# Side-chain swaps in a minibinder against a RelE/ParE family toxin

The target is a RelE/ParE family toxin from a type II toxin-antitoxin system. Its binding site is mostly helical, with a hydrophobic patch bordered by charged side chains.

Target sequence: MYELKFDKNAADFLNKLEKEDKERIWDKLQQCKLNPFHFLEHLEDIEGFKLRVGDYRVVVDVDRTNNILHILKIGHRKNIYEN

Starting binder sequence: MSVKERLKILDKIEDEVAEKVAKKIKALIKKAGKKSKRIKKELEELLAEVTVMLIQIFNELRAEIRAQQ

Predicted starting complex, target first:
């Protein structure tokens, strides 16, 4: 089972969401810990993966050596590639 | 007290706890940034870890409250 490690900005974004959206994203991330490649889609232009949760996207880097999912960025699907 | 009322109280407590903890750690980050970039980075990682732990705790509490419906 993988562990989750959040980048500061991803944790901050998640913490600011409405409670329902925060909960949905959190629950999906718990599912990813058990079987990450079932849910993750490979990014085309950069290394890493994305997770879709409703209108949100989560950018994930997978460390298979240490079994860590690094949560690099969380954003709305329209804004995920902006800062 | 109803499930909806308990959830509202829990959401308020979550916001207050998260804000108070973040404020305290951010003050330490500001102070530590004057002394050491390494300590600053470690405190930023701690802030992220604590933030996530609080999200976990309050999501588990909400799930328990909803199970009483």
């Amino acid at each position: 089972m993988y562990e989750l490690k959040f980048d500061k900005n991803a944790a901050d974004f998640l913490n600011k969401l409405e409670k329902e959206d925060k909960e949905r994203i959190w629950d999906k991330l718990q599912q990813c810990k058990l079987n990450p490649f079932h849910f993750l889609e490979h990014l085309e232009d950069i290394e890493g993966f994305k997770l879709r949760v409703g209108d949100y996207r989560v950018v994930v880097d997978v460390d298979r050596t240490n079994n860590i999912l690094h949560i690099l960025k969380i954003g709305h699907r329209k804004n995920i590639y902006e800062n | 007290m109803s499930v909806k009322e308990r959830l509202k109280i829990l959401d308020k407590i979550e916001d207050e706890v998260a804000e108070k903890v973040a404020k305290k750690i951010k003050a330490l980050i500001k102070k530590a940034g004057k002394k050491s970039k390494r300590i600053k980075k470690e405190l930023e990682e701690l802030l992220a870890e604590v933030t996530v732990m609080l999200i976990q705790i309050f999501n588990e509490l909400r799930a328990e409250i909803r199970a009483q419906q």

The 69-residue binder meets this site with two helices. Its first helix faces target K19 and K22, while its second covers target F6, A11, L14 and W26 and reaches target K8 and E23 at opposite ends. All structures here are models, so every effect on binding is a prediction rather than a measurement. Each mutant is compared with the parent, the best design so far.

## E to D at position 14, I to Q at 55, Q to W at 56, N to K at 59

What happens when a first-helix acid shortens and three second-helix side chains change character?

The set is predicted to be harmful. In the parent, E14 pairs with target K22, I55 lies against target L14, K22 and W26, and Q56 and N59 also touch that tryptophan. The mutant cannot be placed reliably, so its contacts are unknown. Losing hydrophobic I55 may contribute, but no swap is isolated.

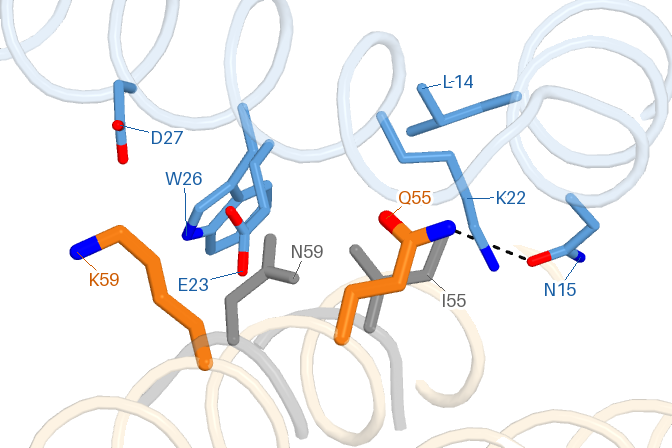
I to Q at position 55 and N to K at 59 near target L14, K22, E23 and W26, with old side chains gray, new ones orange and target residues blue. Dashes in these pictures mark polar contacts in a single prediction; the text follows the consensus of the predictions, so the two can differ.

## D to N at position 11, A to K at 63

How does the binder fare with one less acid on the first helix and an added lysine on the second?

This pair is predicted to be very helpful, and the mutant becomes the parent. Binder N11 rests against target K19, as D11 does before the swap. Whereas A63 has no lasting contact, K63 reaches target E23 and forms a salt bridge with target D27. That charge pairing is the likelier source of the gain, though the swaps arrive together.

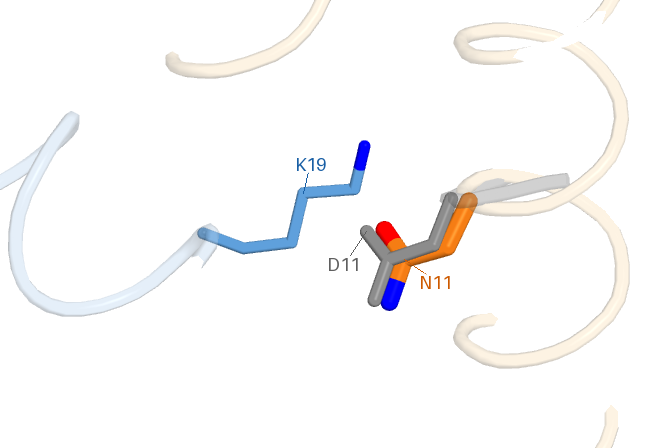
D to N at position 11, beside target K19.

## E to W at position 14, Q to M at 56, N to Y at 59, K to Y at 63

What comes of replacing four polar side chains with aromatics and a methionine?

The result is predicted to be very harmful, and no dependable bound arrangement emerges. The swaps remove the charges that link binder E14 to target K19 and K22, and binder K63 to target D27. Added bulk probably substitutes poorly for those salt bridges.

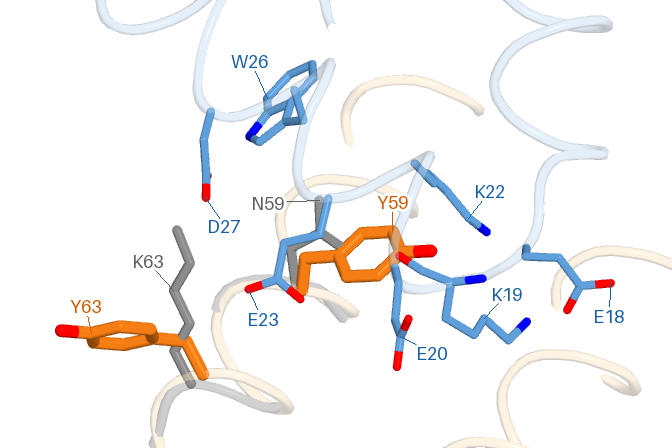
N to Y at position 59 and K to Y at 63, overlaid on the parent's pose near target K22, E23, W26 and D27.

## A to S at position 18

Does adding a single hydroxyl to the first helix matter?

It is predicted to be helpful, and S18 is carried forward. The parent's alanine only grazes target N15, while serine makes a hydrogen bond to it. A small polar group seems well matched to this nearby amide.

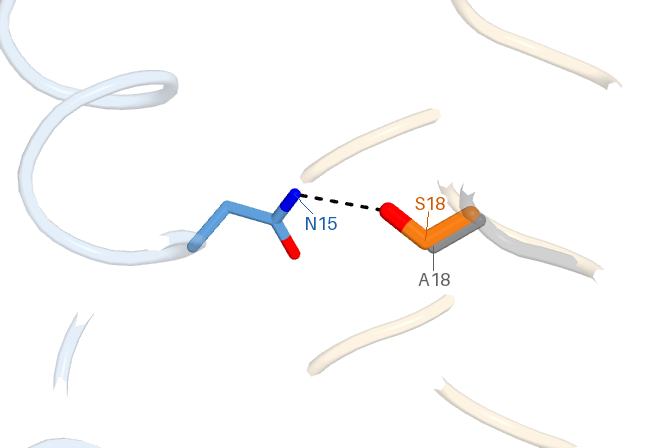
A to S at position 18, beside target N15.

## E to H at position 14, D to K at 15

What if two neighboring first-helix acids become histidine and lysine?

Together the swaps are predicted to be very harmful. The parent's E14 forms salt bridges with target K19 and K22, and its D15 also pairs with K19. The mutant's placement is uncertain, but removing both acids and bringing a positive charge toward these lysines plausibly turns attraction into repulsion.

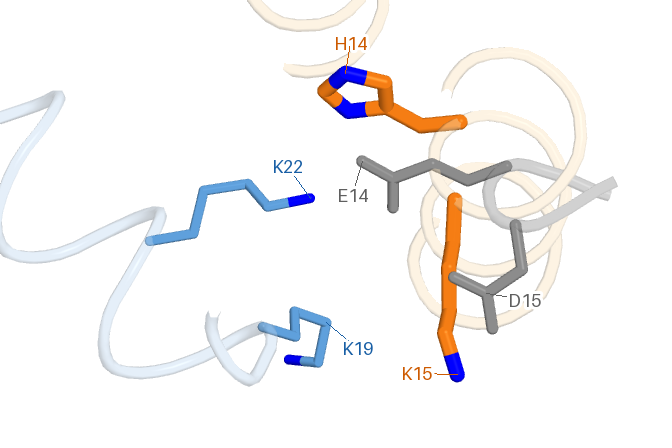
E to H at position 14 and D to K at 15, with target K19 and K22.

## N to Q at position 11, K to R at 26, N to T at 59, K to N at 63

How do four exchanges among polar residues, spread over both helices, turn out?

They are predicted to be very harmful, leaving no trustworthy model of the complex. In the parent, N11 touches target K19, K26 brushes target D12, and N59 meets target E23. Losing the bridge from binder K63 to target D27 is a reasonable suspect, although the other swaps may share the blame.

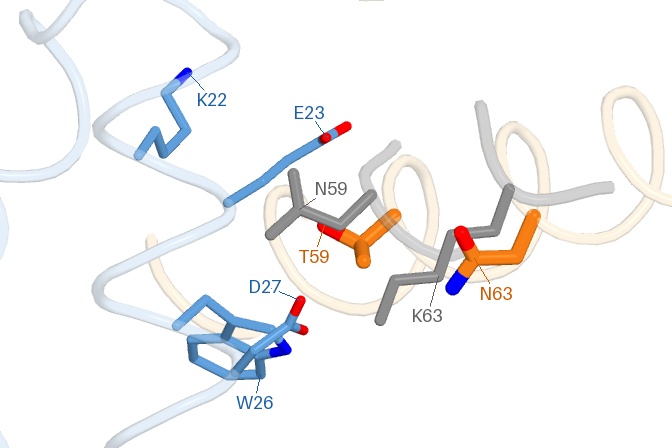
N to T at position 59 and K to N at 63, near target K22, E23, W26 and D27.

## E to S at position 14, E to R at 44, V to S at 52, R to E at 66

What follows from two new serines and two charge reversals?

This combination is predicted to be very harmful. The parent's E14, E44 and R66 all form salt bridges, with target K19 and K22, K8, and E23 respectively, and its V52 sits against target F6 and W26. The mutant has no reliable pose, perhaps because charge matching and hydrophobic packing suffer at once.

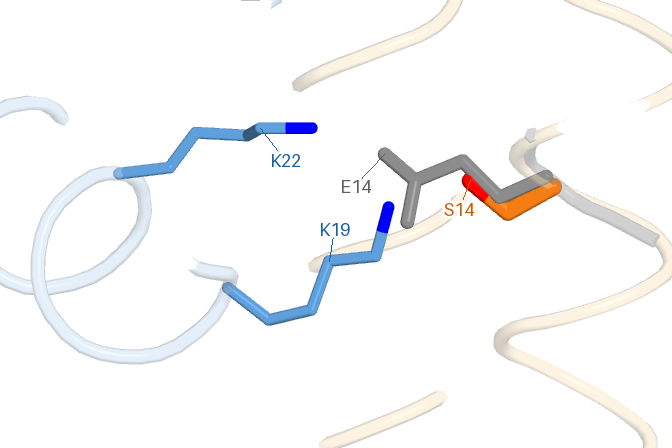
E to S at position 14, overlaid on the parent's pose beside target K19 and K22.

## E to R at position 19, T to S at 51

What is the effect of reversing a first-helix charge while trimming a methyl group from the second helix?

The effect is predicted to be very harmful. Binder position 19 has no stable target contact either way. Binder T51 nestles against target A11 and N15, but S51 only skims N15, and the hydrogen bond from binder S18 disappears. A new bridge from binder R62 to target E23 does not compensate. The methyl may support local packing, though the charge reversal could also matter.

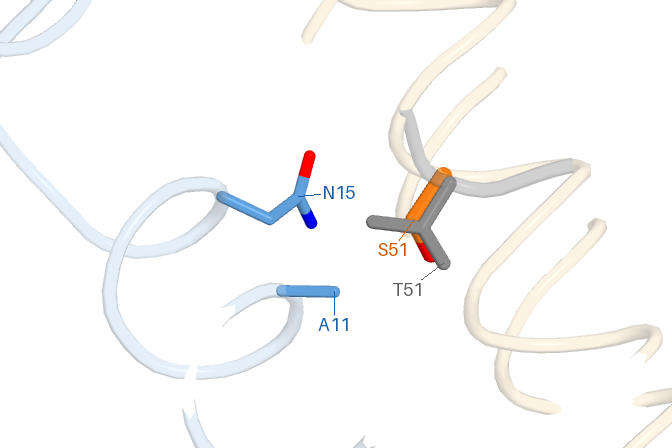
T to S at position 51, with target A11 and N15.

## K to H at position 26, A to K at 48, Q to A at 56, R to P at 66

How does the binder respond to a first-helix histidine plus lysine, alanine and proline on the second helix?

These swaps are predicted to be very harmful, and the binding geometry becomes uncertain. The parent's A48 lies close to target F6, D7, K8 and A11, where lysine might be crowded or repelled. Also gone are the Q56 side chain that meets target W26 and the R66 charge that pairs with target E23. Proline tends to disrupt helices as well.

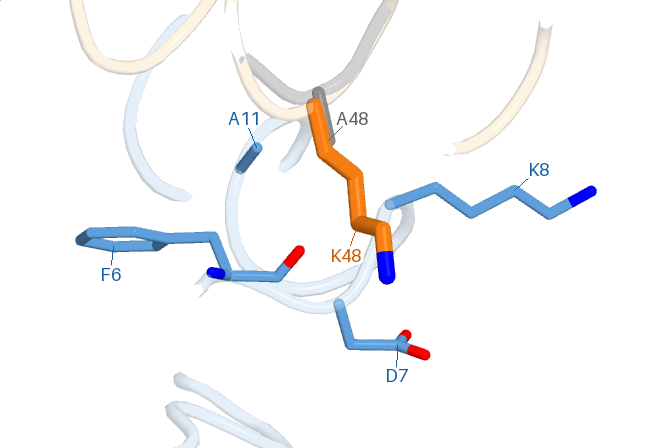
A to K at position 48, overlaid on the parent's pose near target F6, D7, K8 and A11.

## N to I at position 59

What does a branched hydrocarbon do in place of a second-helix amide?

Isoleucine is predicted to be helpful and joins the parent. Binder N59 contacts only target E23, whereas I59 fits against target K22, E23 and W26, although binder I55 loses its contact with W26. The aromatic ring and the carbon stems of the charged residues probably offer a good nonpolar surface.

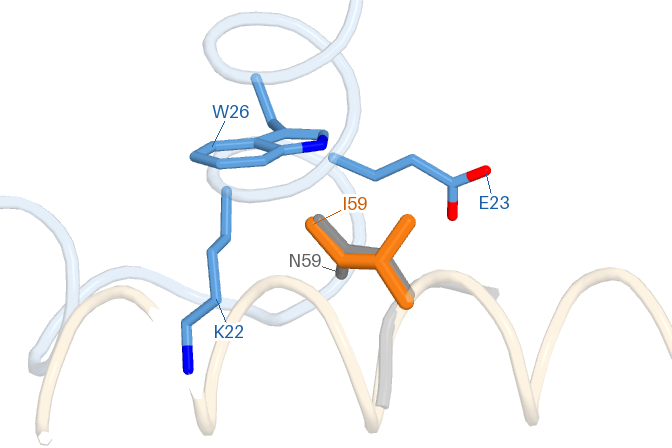
N to I at position 59, among target K22, E23 and W26.

## E to K at position 16, I to N at 59

What if the asparagine returns alongside a first-helix charge reversal?

The pair is predicted to be harmful. Binder position 16 stays out of the interface, and N59 keeps target E23 and W26 but loses K22. Binder I55 regains target W26 and binder R62 bridges to target E23, without making up the difference. Given the preceding single swap, losing isoleucine is the likely cause.

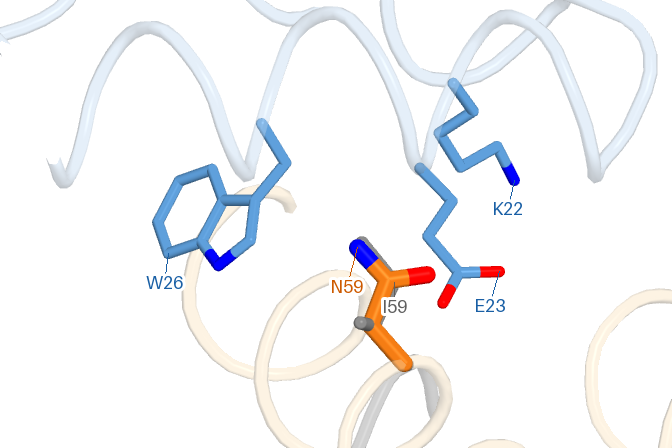
I to N at position 59, with target K22, E23 and W26.

## I to H at position 55

How does a polar ring fare in the middle of the second helix?

Histidine here is predicted to be very harmful. Like isoleucine, it touches target L14, N15 and K22, and it even adds hydrogen bonds to the last two. Elsewhere, however, binder S18, E44 and T51 lose their respective hydrogen bond to target N15, bridge to K8 and packing against A11. The ring may shift the binder, so that local bonds cost it the wider fit.

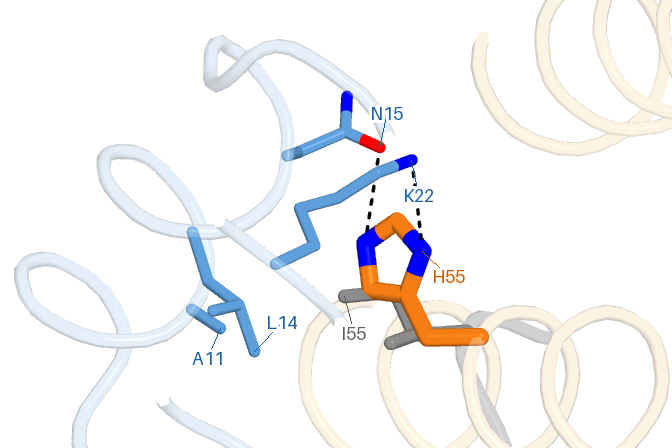
I to H at position 55, near target A11, L14, N15 and K22.

## N to Y at position 11, A to M at 48, Q to L at 56, I to D at 59

What results when three positions become more hydrophobic and another turns acidic?

The mixture is predicted to be very harmful, with no credible pose to inspect. Aspartate probably suits the surface that binder I59 covers, target K22, E23 and W26, poorly. Methionine may also be too large where binder A48 meets target K8, but the effects cannot be separated.

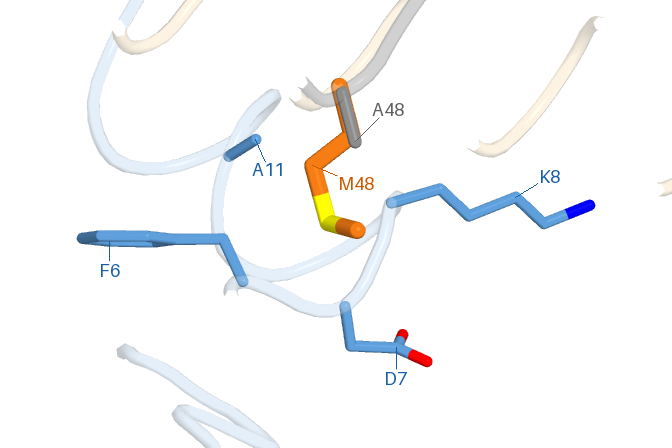
A to M at position 48, overlaid on the parent's pose by target F6, D7, K8 and A11.

## V to I at position 17, K to E at 20, A to S at 22, K to E at 41

Do two modest size increases and two charge reversals change anything?

They are predicted to be harmless, with no clear gain, so the parent stays. None of these binder positions holds a lasting target contact before or after, which probably explains the tolerance.

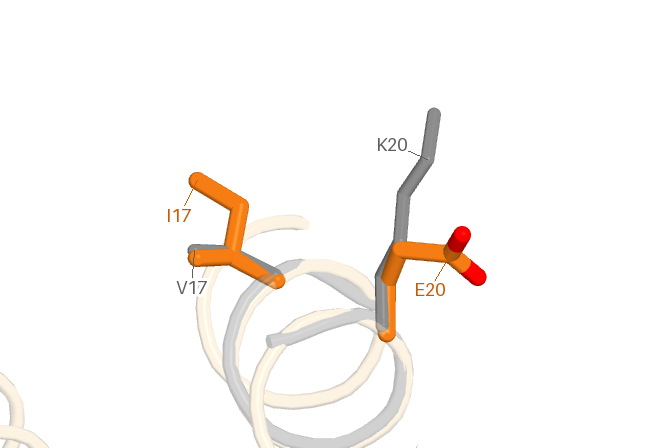
V to I at position 17 and K to E at 20, with no target residue near enough to draw.

## E to K at position 44, I to E at 59

What happens when the second helix takes a lysine at one site and a glutamate at another?

This mutant's swaps are predicted to be very harmful, and its placement is unresolved. The parent's E44 pairs with target K8, and its I59 covers target K22, E23 and W26. Each replacement could bring like charges together, at target K8 and E23, while glutamate also sacrifices a nonpolar side chain.

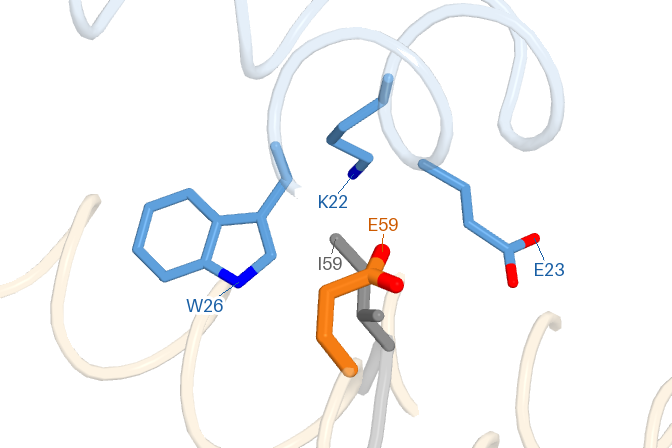
I to E at position 59, beside target K22, E23 and W26.

## K to D at position 26

How does a lone charge reversal late in the first helix play out?

It is predicted to be harmless but is not kept. Binder K26 has no persistent contact in this parent, and D26 just reaches target K8. Meanwhile binder E44 loses its bridge to that lysine, so a small gain and loss may cancel.

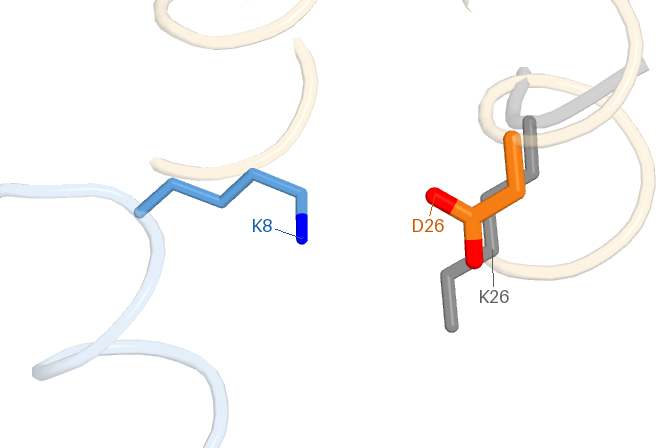
K to D at position 26, near target K8.

## A to S at position 22, K to D at 26, L to S at 47, E to T at 49

What does the same aspartate do alongside three new hydroxyl-bearing residues?

The group is predicted to be helpful, and all four swaps enter the parent. None of the old side chains steadily touches the target. Now binder D26 forms a salt bridge with target K8 in place of E44, binder S47 and I29 lie against that lysine, and binder A48 meets target F6. Binder S22 grazes target N15, while T49 stays clear. Since D26 alone gives no gain, the benefit appears to need at least one of its companions.

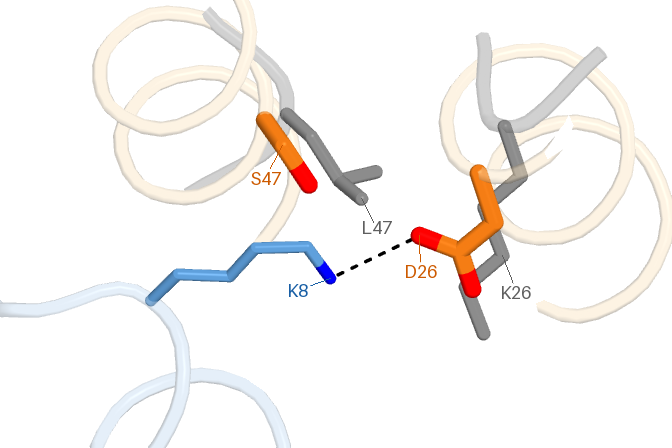
K to D at position 26 and L to S at 47, around target K8.

## E to R at position 44

What comes of turning an acid early in the second helix into arginine?

The swap is predicted to be harmless, and the parent is retained. Both side chains rest against target K8, and binder S47 gains a hydrogen bond to it. With binder D26 supplying the salt bridge, the charge at position 44 seems to matter little.

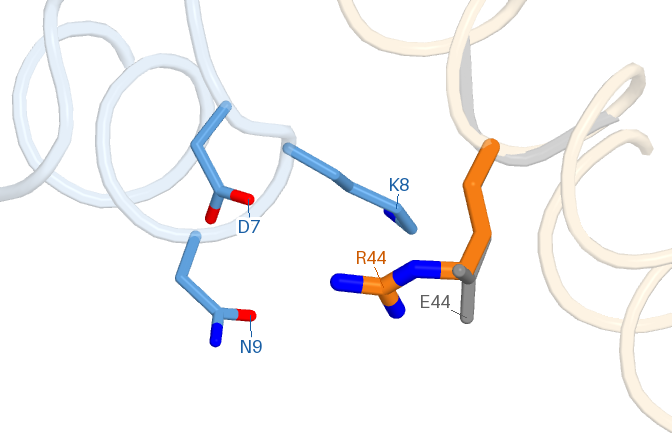
E to R at position 44, with target D7, K8 and N9.

## The resulting design and what the target favors

The best design is predicted to bind far better than the start. It carries D to N at position 11, A to S at 18 and 22, K to D at 26, L to S at 47, E to T at 49, N to I at 59 and A to K at 63.

Final binder sequence: MSVKERLKILNKIEDEVSEKVSKKIDALIKKAGKKSKRIKKELEELSATVTVMLIQIFIELRKEIRAQQ

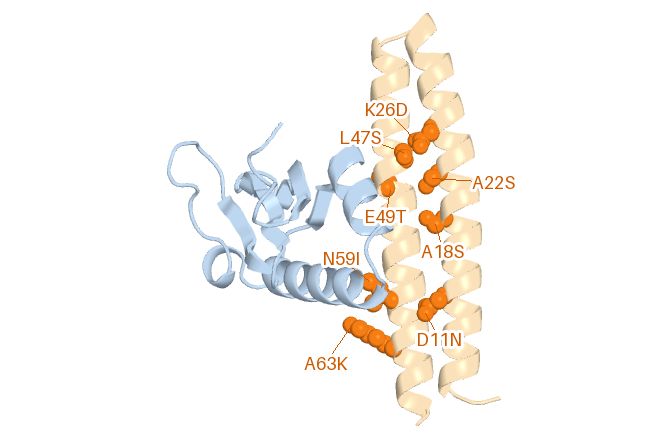
The whole final complex, with the target pale blue, the binder pale orange and side chains that differ from the start as orange spheres.

The predictions favor a nonpolar center, with binder V52, I55 and I59 covering target F6, L14, K22 and W26. Beside it, they favor small hydroxyl-bearing residues, binder S18 and T51, at target N15. Around the edge they favor complementary charges: binder E14 and D15 for target K19 and K22, an acid at binder position 26 or 44 for target K8, and binder K63 and R66 for the acidic patch of target E23 and D27. Single swaps support the choices at positions 18, 55 and 59, while the rest lean on contacts and grouped swaps.

The models disfavor histidine at binder position 55, along with combinations that put an acid at 59, enlarge A48 or strip away the edge salt bridges. Charge reversals appear best tolerated away from the interface, or where another binder residue already pairs with the target's charge.